# Fitting a minibinder to a bacterial thioesterase domain

How does one protein surface cover aromatic rings, charged side chains and an exposed strand of backbone all at once? Binding strips water from each, so polar groups need new partners and oily groups need neighbours that fit. This is the problem posed by our target, a thioesterase domain-containing protein from a candidate division Zixibacteria bacterium.

The target sequence, possibly one domain of the full protein: MSAIKDYYTIRLHDTDSAGILFFANQFRIVHDVYENFLMQIGYGIRERFEKRDFLIPIVHAKADFLQPLKIGETIEIELSVAEIGQTSFTLHFRLTDSGGAAAGSVETVHATVDPKGTKKIDLPDGFRKKLEETNRGS

The starting design, a 73-residue minibinder: MSEDLAVEIERLDDGHAKISFYSKNLAEIEVSLRALLEAARVLSNGFKSIEIDIKFISPEEFRRALRELARSS

This is the structural model for those sequences.
């Protein structure tokens, strides 16, 4: 159940000295896809900064690295909504190499927090509904 | 906010690592990016998995966590 699909070609500056994608950049790449997802559902990052009605920090992430990704490879990244909680939601990212093999995955847990960053709040109703719509497919 | 961030890194068996961040304030987007940057500073490439946990705790709990981290290092 994919909310968004995106593609990325591994660049020199993304890799270690052996030309293998550095682990930190796997998180950065999927975060770009996450920002696109937020924009798609009407909660884009620019709007969040302007409104400051709630914040969505990452509170947990896990990355699995199944195969090395090399300079020049184009990968597919699929984002799906894995769970919707009362004050948090979980996203899953599947990374697939150009041959169609699973190259890795990322899971992120995001909390919804008051604008001052002092406590967790319930997912705003409008935001929750958008996540639920994504879960039902498009 | 950077002075209020503590980091614990556990290198686990068989190519796994866990990185825990402790903060006195519930995170903004910047704290999440800082957690990623701090992880990158101390780890090399080649892990099978990396888990990152960002724990938002009271000032007393934060000070206790700092003392425990200092004792274990």
């Amino acid at each position: 159940m994919s909310a968004i699909k995106d593609y990325y070609t591994i660049r020199l500056h993304d890799t270690d000295s052996a030309g293998i994608l550095f682990f930190a950049n796997q998180f950065r790449i999927v975060h770009d896809v996450y920002e696109n997802f937020l924009m798609q559902i009407g909660y884009g990052i620019r709007e969040r900064f302007e409104k400051r009605d709630f914040l969505i920090p990452i509170v947990h992430a896990k990355a699995d690295f199944l195969q090395p990704l090399k300079i020049g490879e184009t990968i597919e990244i699929e984002l799906s909504v894995a769970e919707i909680g009362q004050t948090s939601f979980t996203l899953h990212f599947r990374l697939t190499d150009s041959g169609g093999a699973a190259a890795g995955s990322v899971e992120t847990v995001h909390a919804t927090v008051d604008p001052k960053g002092t406590k967790k709040i319930d997912l705003p109703d409008g935001f929750r509904k958008k996540l639920e719509e994504t879960n039902r497919g498009s | 906010m950077s002075e209020d961030l503590a980091v614990e890194i556990e290198r686990l068996d068989d190519g796994h690592a866990k990185i825990s961040f402790y903060s006195k304030n519930l995170a903004e987007i910047e704290v999440s990016l800082r957690a990623l940057l701090e992880a990158a500073r101390v780890l090399s490439n080649g892990f099978k998995s990396i888990e990152i946990d960002i724990k938002f705790i009271s000032p007393e709990e934060f000070r206790r966590a700092l003392r425990e981290l200092a004792r274990s290092s």

Every structure and outcome here is a computed view of the interface, not a laboratory measurement.

The starting binder lays its third strand alongside target residues V59 to F65, while its first helix and nearby loops cover the adjoining surface. Each round makes one substitution in the best design so far.

## Round 1: F47D

Q: Is predicted binding weaker or stronger with F47D, in a binder loop?

A: Weaker, so F47 stays. Both phenylalanine and aspartate only graze target F65, so the contacts do not explain the drop. The ring may help support the binder's own loop, a job a small charged group would do poorly.

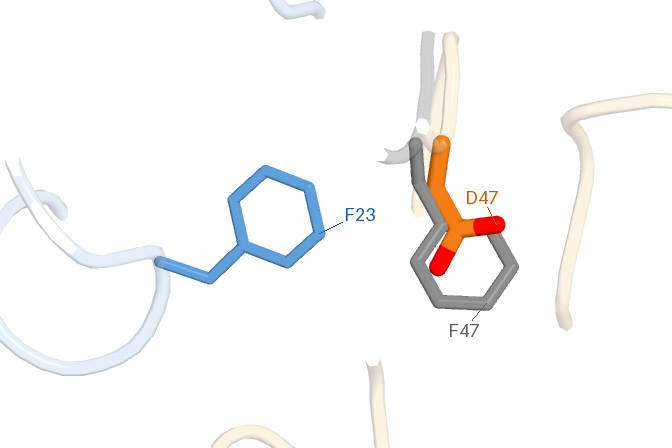
F47D near target F23, with the old side chain gray, the new one orange and target residues blue. Here and below, any dashes link polar atoms that lie close in one sampled model; the text goes by what most predictions agree on, which may be fewer bonds.

## Round 2: K48N

Q: Is K48N, in the same loop, expected to be favourable or unfavourable for binding?

A: Neither; it looks neutral, and the binder keeps K48. Lysine and asparagine make the same backbone-to-backbone hydrogen bond with target F65. That bond does not involve the side chain, which probably explains the tolerance.

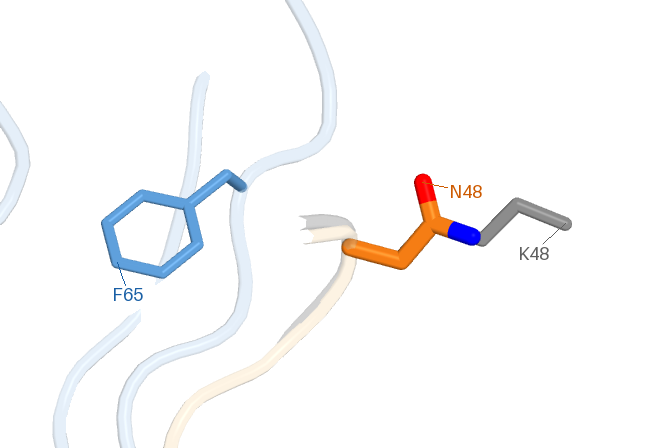
K48N beside target F65.

## Round 3: A40Y

Q: Following A40Y, in the first helix, how does the binder compare with the best design so far?

A: It is predicted to bind worse, and A40 remains. Alanine lightly touches target F22, F23 and A24, while tyrosine packs against F22. Contacts also shift as far away as binder L26, which trades target G117 for P57. The large ring may be nudging the binder out of position.

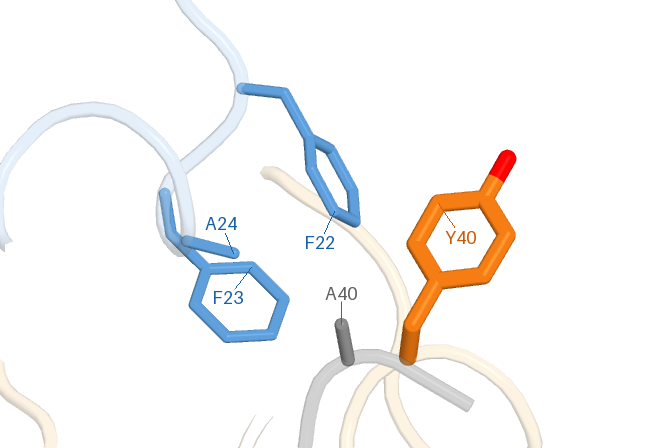
A40Y with target F22, F23 and A24.

## Round 4: D53M

Q: If we swap in D53M, on the third strand, does the modelled binder hold on any differently?

A: Not really, so D53 stays. Methionine rests against target H60 just as aspartate does. A negative charge appears to be dispensable for this contact.

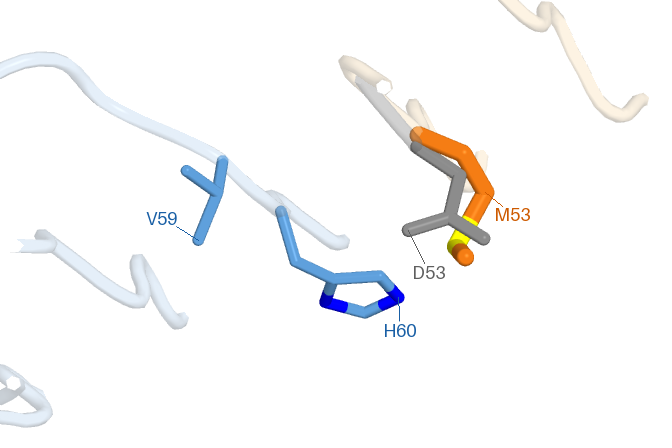
D53M alongside target V59 and H60.

## Round 5: I50N

Q: With I50N, also on the third strand, would the binder be expected to hold the target more firmly?

A: No, far less firmly, and I50 is kept. Isoleucine packs against target F23 and F65 while its backbone hydrogen-bonds to target A63. The asparagine variant cannot be placed on the target with confidence, so its contacts are unknown. A polar amide is probably a poor replacement for a hydrocarbon against these rings, and asparagine is also less suited to strands.

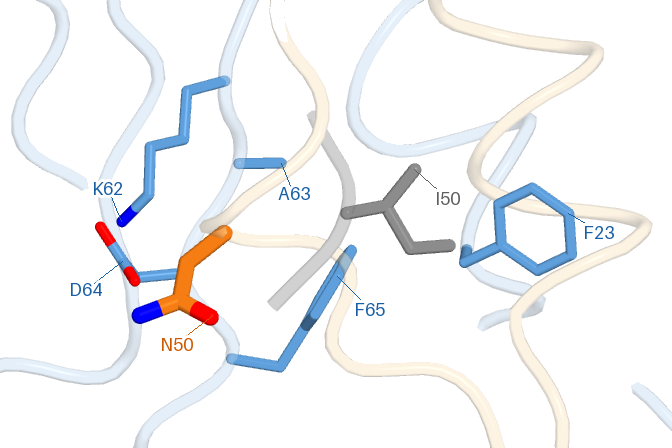
I50N, with the variant laid onto the earlier design's pose, near target F23 and K62 to F65.

## Round 6: I29E

Q: Does I29E, at the start of the first helix, make predicted binding weaker or stronger?

A: Much stronger, and this becomes the best design so far. Isoleucine has no lasting contact with the target. Glutamate forms a salt bridge with target R48, hydrogen-bonds to the backbone of target I56 and packs against that residue. The gain likely comes from giving the carboxylate both an opposite charge and a hydrogen-bond donor to replace its water.

The surroundings adjust too. Binder A27, S32 and L37 now pack against target G117, P57 and R28, respectively, while binder L26 gives up its packing on target V113 and its backbone bond to G117.

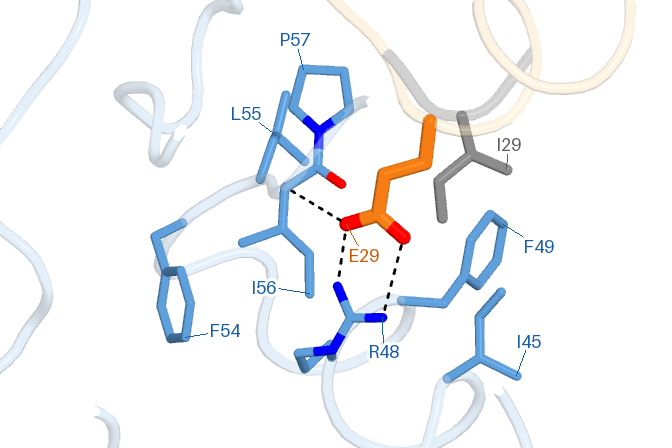
I29E among target I45, R48, F49 and F54 to P57.

## Round 7: D53E

Q: Is D53E, added to the E29 design, computed to be favourable or unfavourable for binding?

A: Favourable, so the best design so far now carries E29 and E53. In the E29 design, aspartate hydrogen-bonds to target H60, whereas the longer glutamate only brushes V59 and H60. The local contacts therefore do not explain the gain.

Elsewhere, binder E29, A39 and A40 pick up packing on target L55, F23 and F22, respectively, although A40 leaves target A24 and binder I52 loses a hydrogen bond involving target H60. The binder may simply settle a little differently.

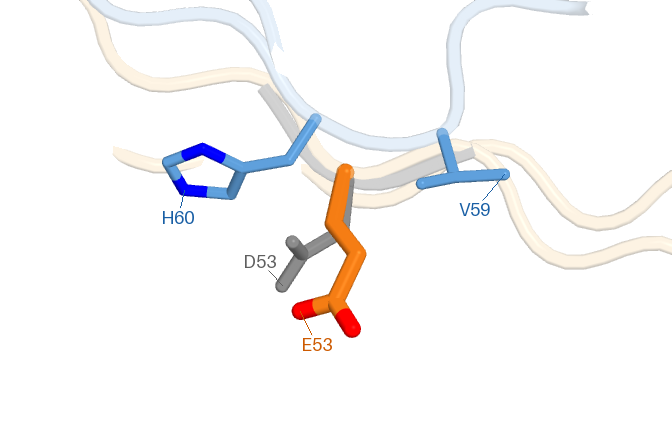
D53E next to target V59 and H60.

## Round 8: A40N

Q: How does the binder with A40N compare with the best design so far?

A: Its predicted binding is far worse, so alanine stays. A40 packs against target F22; asparagine touches both F22 and A24, while binder E29 loses target L55. As with tyrosine, the trouble may be extra bulk, here compounded by an amide that finds no hydrogen-bond partner on the target.

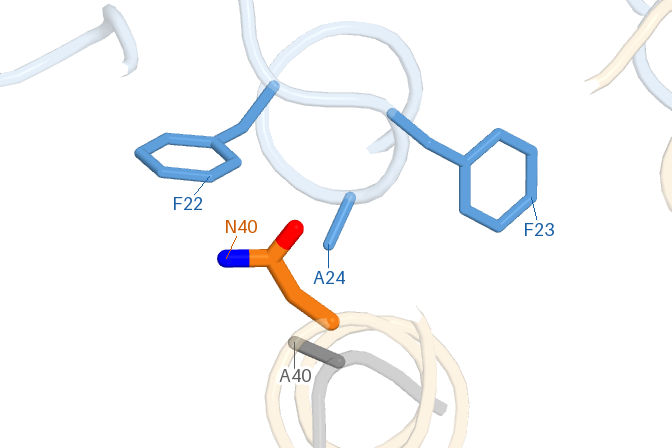
A40N facing target F22, F23 and A24.

## Round 9: S32L

Q: Does swapping in S32L, in the first helix, change the binder's predicted hold?

A: Yes, it loosens, and S32 is retained. Serine packs against target P57 and I58 and hydrogen-bonds to the I58 backbone. Leucine keeps only the packing on I58, and binder A27 loses its contacts with target V113 and G117. A small hydroxyl probably suits this spot because it satisfies a backbone group that a hydrocarbon cannot.

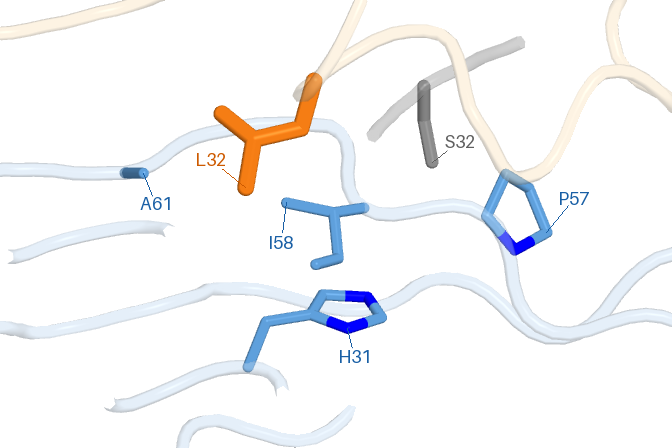
S32L with target H31, P57, I58 and A61.

## Round 10: E29V

Q: Would E29V give the modelled binder a firmer grip?

A: No, a much weaker one, so E29 stays. Valine packs against target P57 but gives up the salt bridge to R48, the hydrogen bond to the I56 backbone and the packing on L55 and I56. Like the original isoleucine, it is branched and nonpolar, and seems to offer nothing to this site's polar groups.

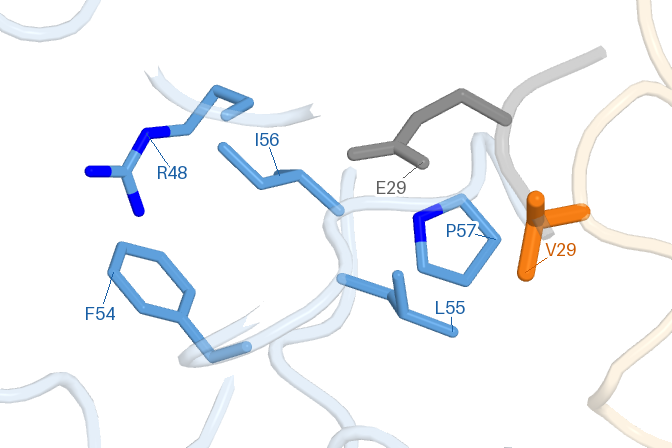
E29V near target R48 and F54 to P57.

## Round 11: L26F

Q: Weaker or stronger in the prediction: the binder with L26F, in the loop before the first helix?

A: Much weaker, and L26 remains. Leucine only skims target K116, G117 and T118. Phenylalanine packs against target P57, V113 and G117 through K120, and its backbone hydrogen-bonds to G117. Meanwhile, binder A27 loses its own backbone bond to G117 and its packing on V113 and G117. The ring may win its contacts by displacing a better loop arrangement, so touching more of the target need not help.

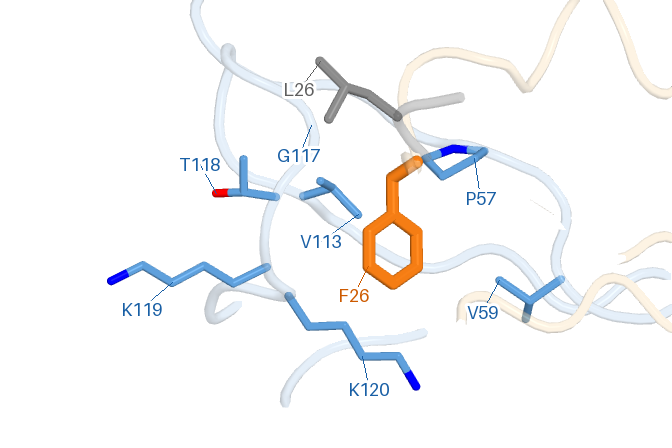
L26F, with the old binder laid onto the new pose, near target P57, V59, V113 and G117 to K120.

## Round 12: L33V

Q: Should we expect L33V, in the first helix, to be favourable or unfavourable for binding?

A: Strongly unfavourable in the prediction, so L33 stays. Both side chains pack against target H31, which leaves the size of the drop unexplained locally. Further along the helix, binder L37 loses target R28 and binder A39 loses target F23. Valine is shorter and less comfortable in helices than leucine, and may change how the helix sits.

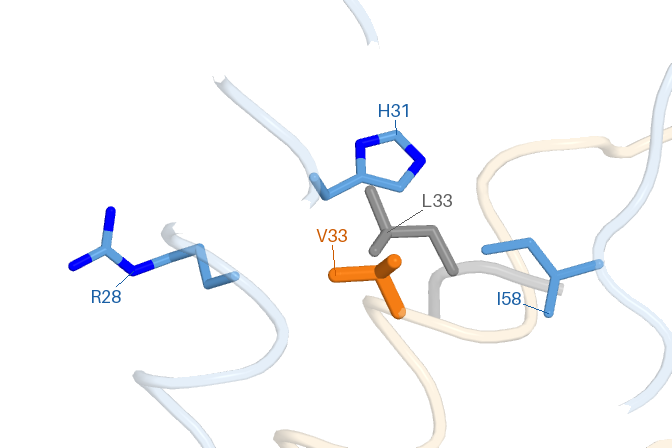
L33V with target R28, H31 and I58.

## Round 13: L36V

Q: After L36V, one helical turn further on, how does binding compare with the best design so far?

A: It is computed to be far worse, and L36 is kept. Leucine spans target F27 and I58, but valine reaches only F27. Binder A27 also loses its hold on target V113 and G117. Leucine's extra length seems necessary to bridge the target's helix and the nonpolar side chain opposite.

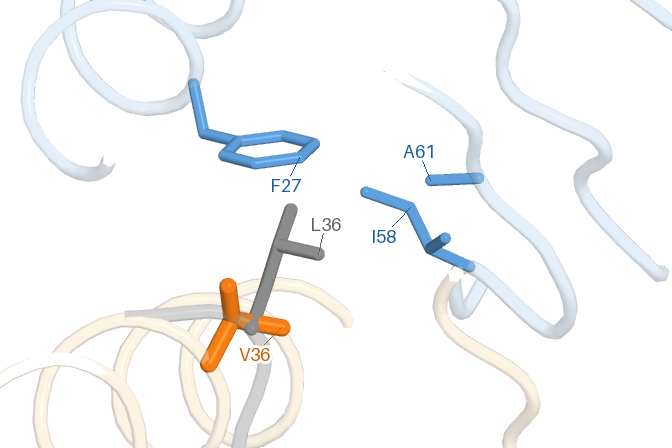
L36V among target F27, I58 and A61.

## Round 14: E29Y

Q: With E29Y swapped in, is the binder predicted to hold on any differently?

A: Yes, it holds far less well, so glutamate stays. Tyrosine packs against target H31, I45 and I58 instead of L55 and I56, and makes neither the salt bridge to R48 nor the hydrogen bond to the I56 backbone. Isoleucine, valine and tyrosine all fall well short of glutamate, suggesting that nonpolar packing cannot replace its polar interactions.

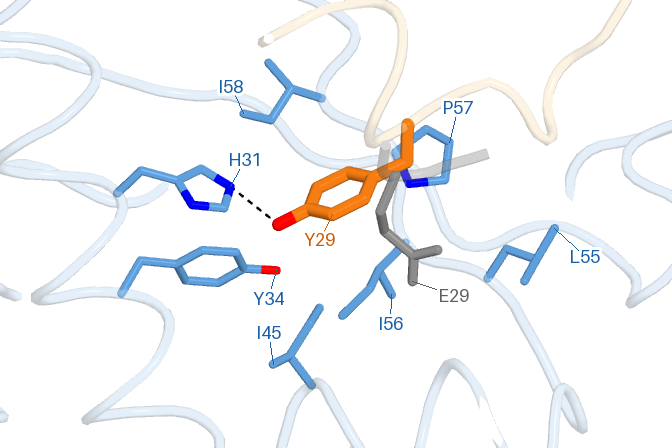
E29Y with target H31, Y34, I45 and L55 to I58.

## Round 15: A40F

Q: Would the binder be expected to grip more firmly with A40F?

A: No, much less firmly, and A40 remains. Phenylalanine trades alanine's contact with target F22 for packing on F23, A24 and F27, while binder A27 comes away from target V113 and G117. Tyrosine, asparagine and phenylalanine differ in polarity but are all larger than alanine, so limited room is the simplest inference.

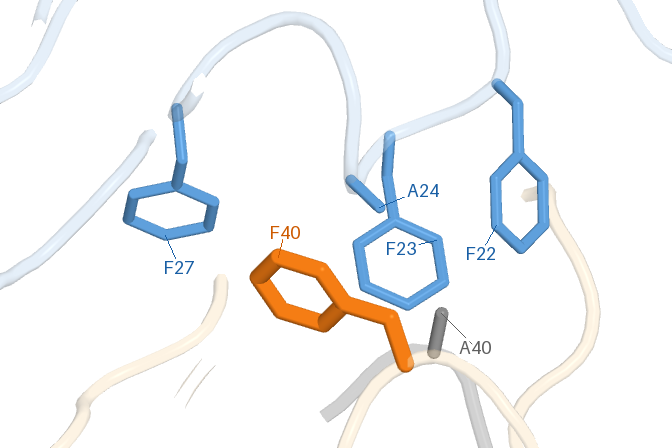
A40F against target F22, F23, A24 and F27.

## Round 16: E28R

Q: Is modelled binding weaker or stronger with E28R, just before the first helix?

A: Much weaker, so E28 is kept. Glutamate forms a salt bridge with target R52, while arginine puts a positive charge beside that same positive residue. Exchanging attraction for repulsion is the likely cause.

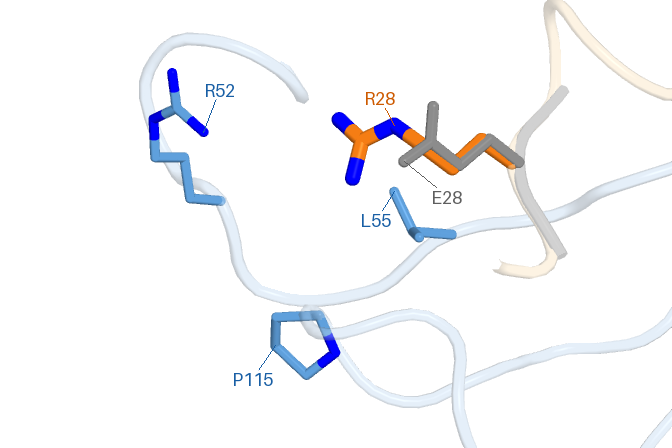
E28R near target R52, L55 and P115.

## What this target wants from a binder

The best design overall carries I29E and D53E. It is predicted to bind far better than the starting design, and its interface is modelled with confidence.

Its sequence: MSEDLAVEIERLDDGHAKISFYSKNLAEEEVSLRALLEAARVLSNGFKSIEIEIKFISPEEFRRALRELARSS

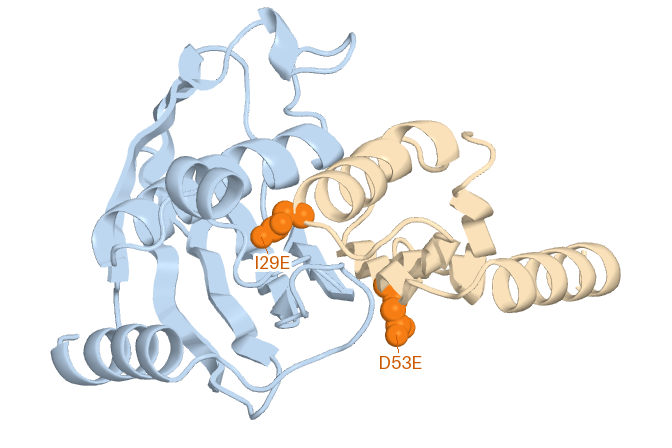
The final complex, with the target pale blue, the binder pale orange and the side chains that differ from the start as orange spheres.

The predictions favor glutamates at binder positions 28 and 29, facing target R52 and R48. E29 and the small, polar S32 also hydrogen-bond to the target backbone at I56 and I58. Avoid a positive charge at 28 and hydrophobic replacements at 29 or 32.

For nonpolar contacts, the predictions favor a close fit: binder L33 against target H31, L36 across target F27 and I58, and a small A40 beside target F22. Avoid shortening these leucines to valine or enlarging the alanine. Leucine is also preferred to phenylalanine at binder position 26, perhaps because it lets A27 stay against target V113 and G117.

Along the strand, the modelled interface relies on backbone hydrogen bonds from binder K48, I50, I52 and I54 to target F65, A63, A61 and V59. Position 48 tolerates asparagine, but position 50 appears to need a nonpolar side chain against target F23 and F65. The predictions also favor phenylalanine over aspartate at binder position 47 and glutamate over aspartate at 53, though direct contacts explain neither preference.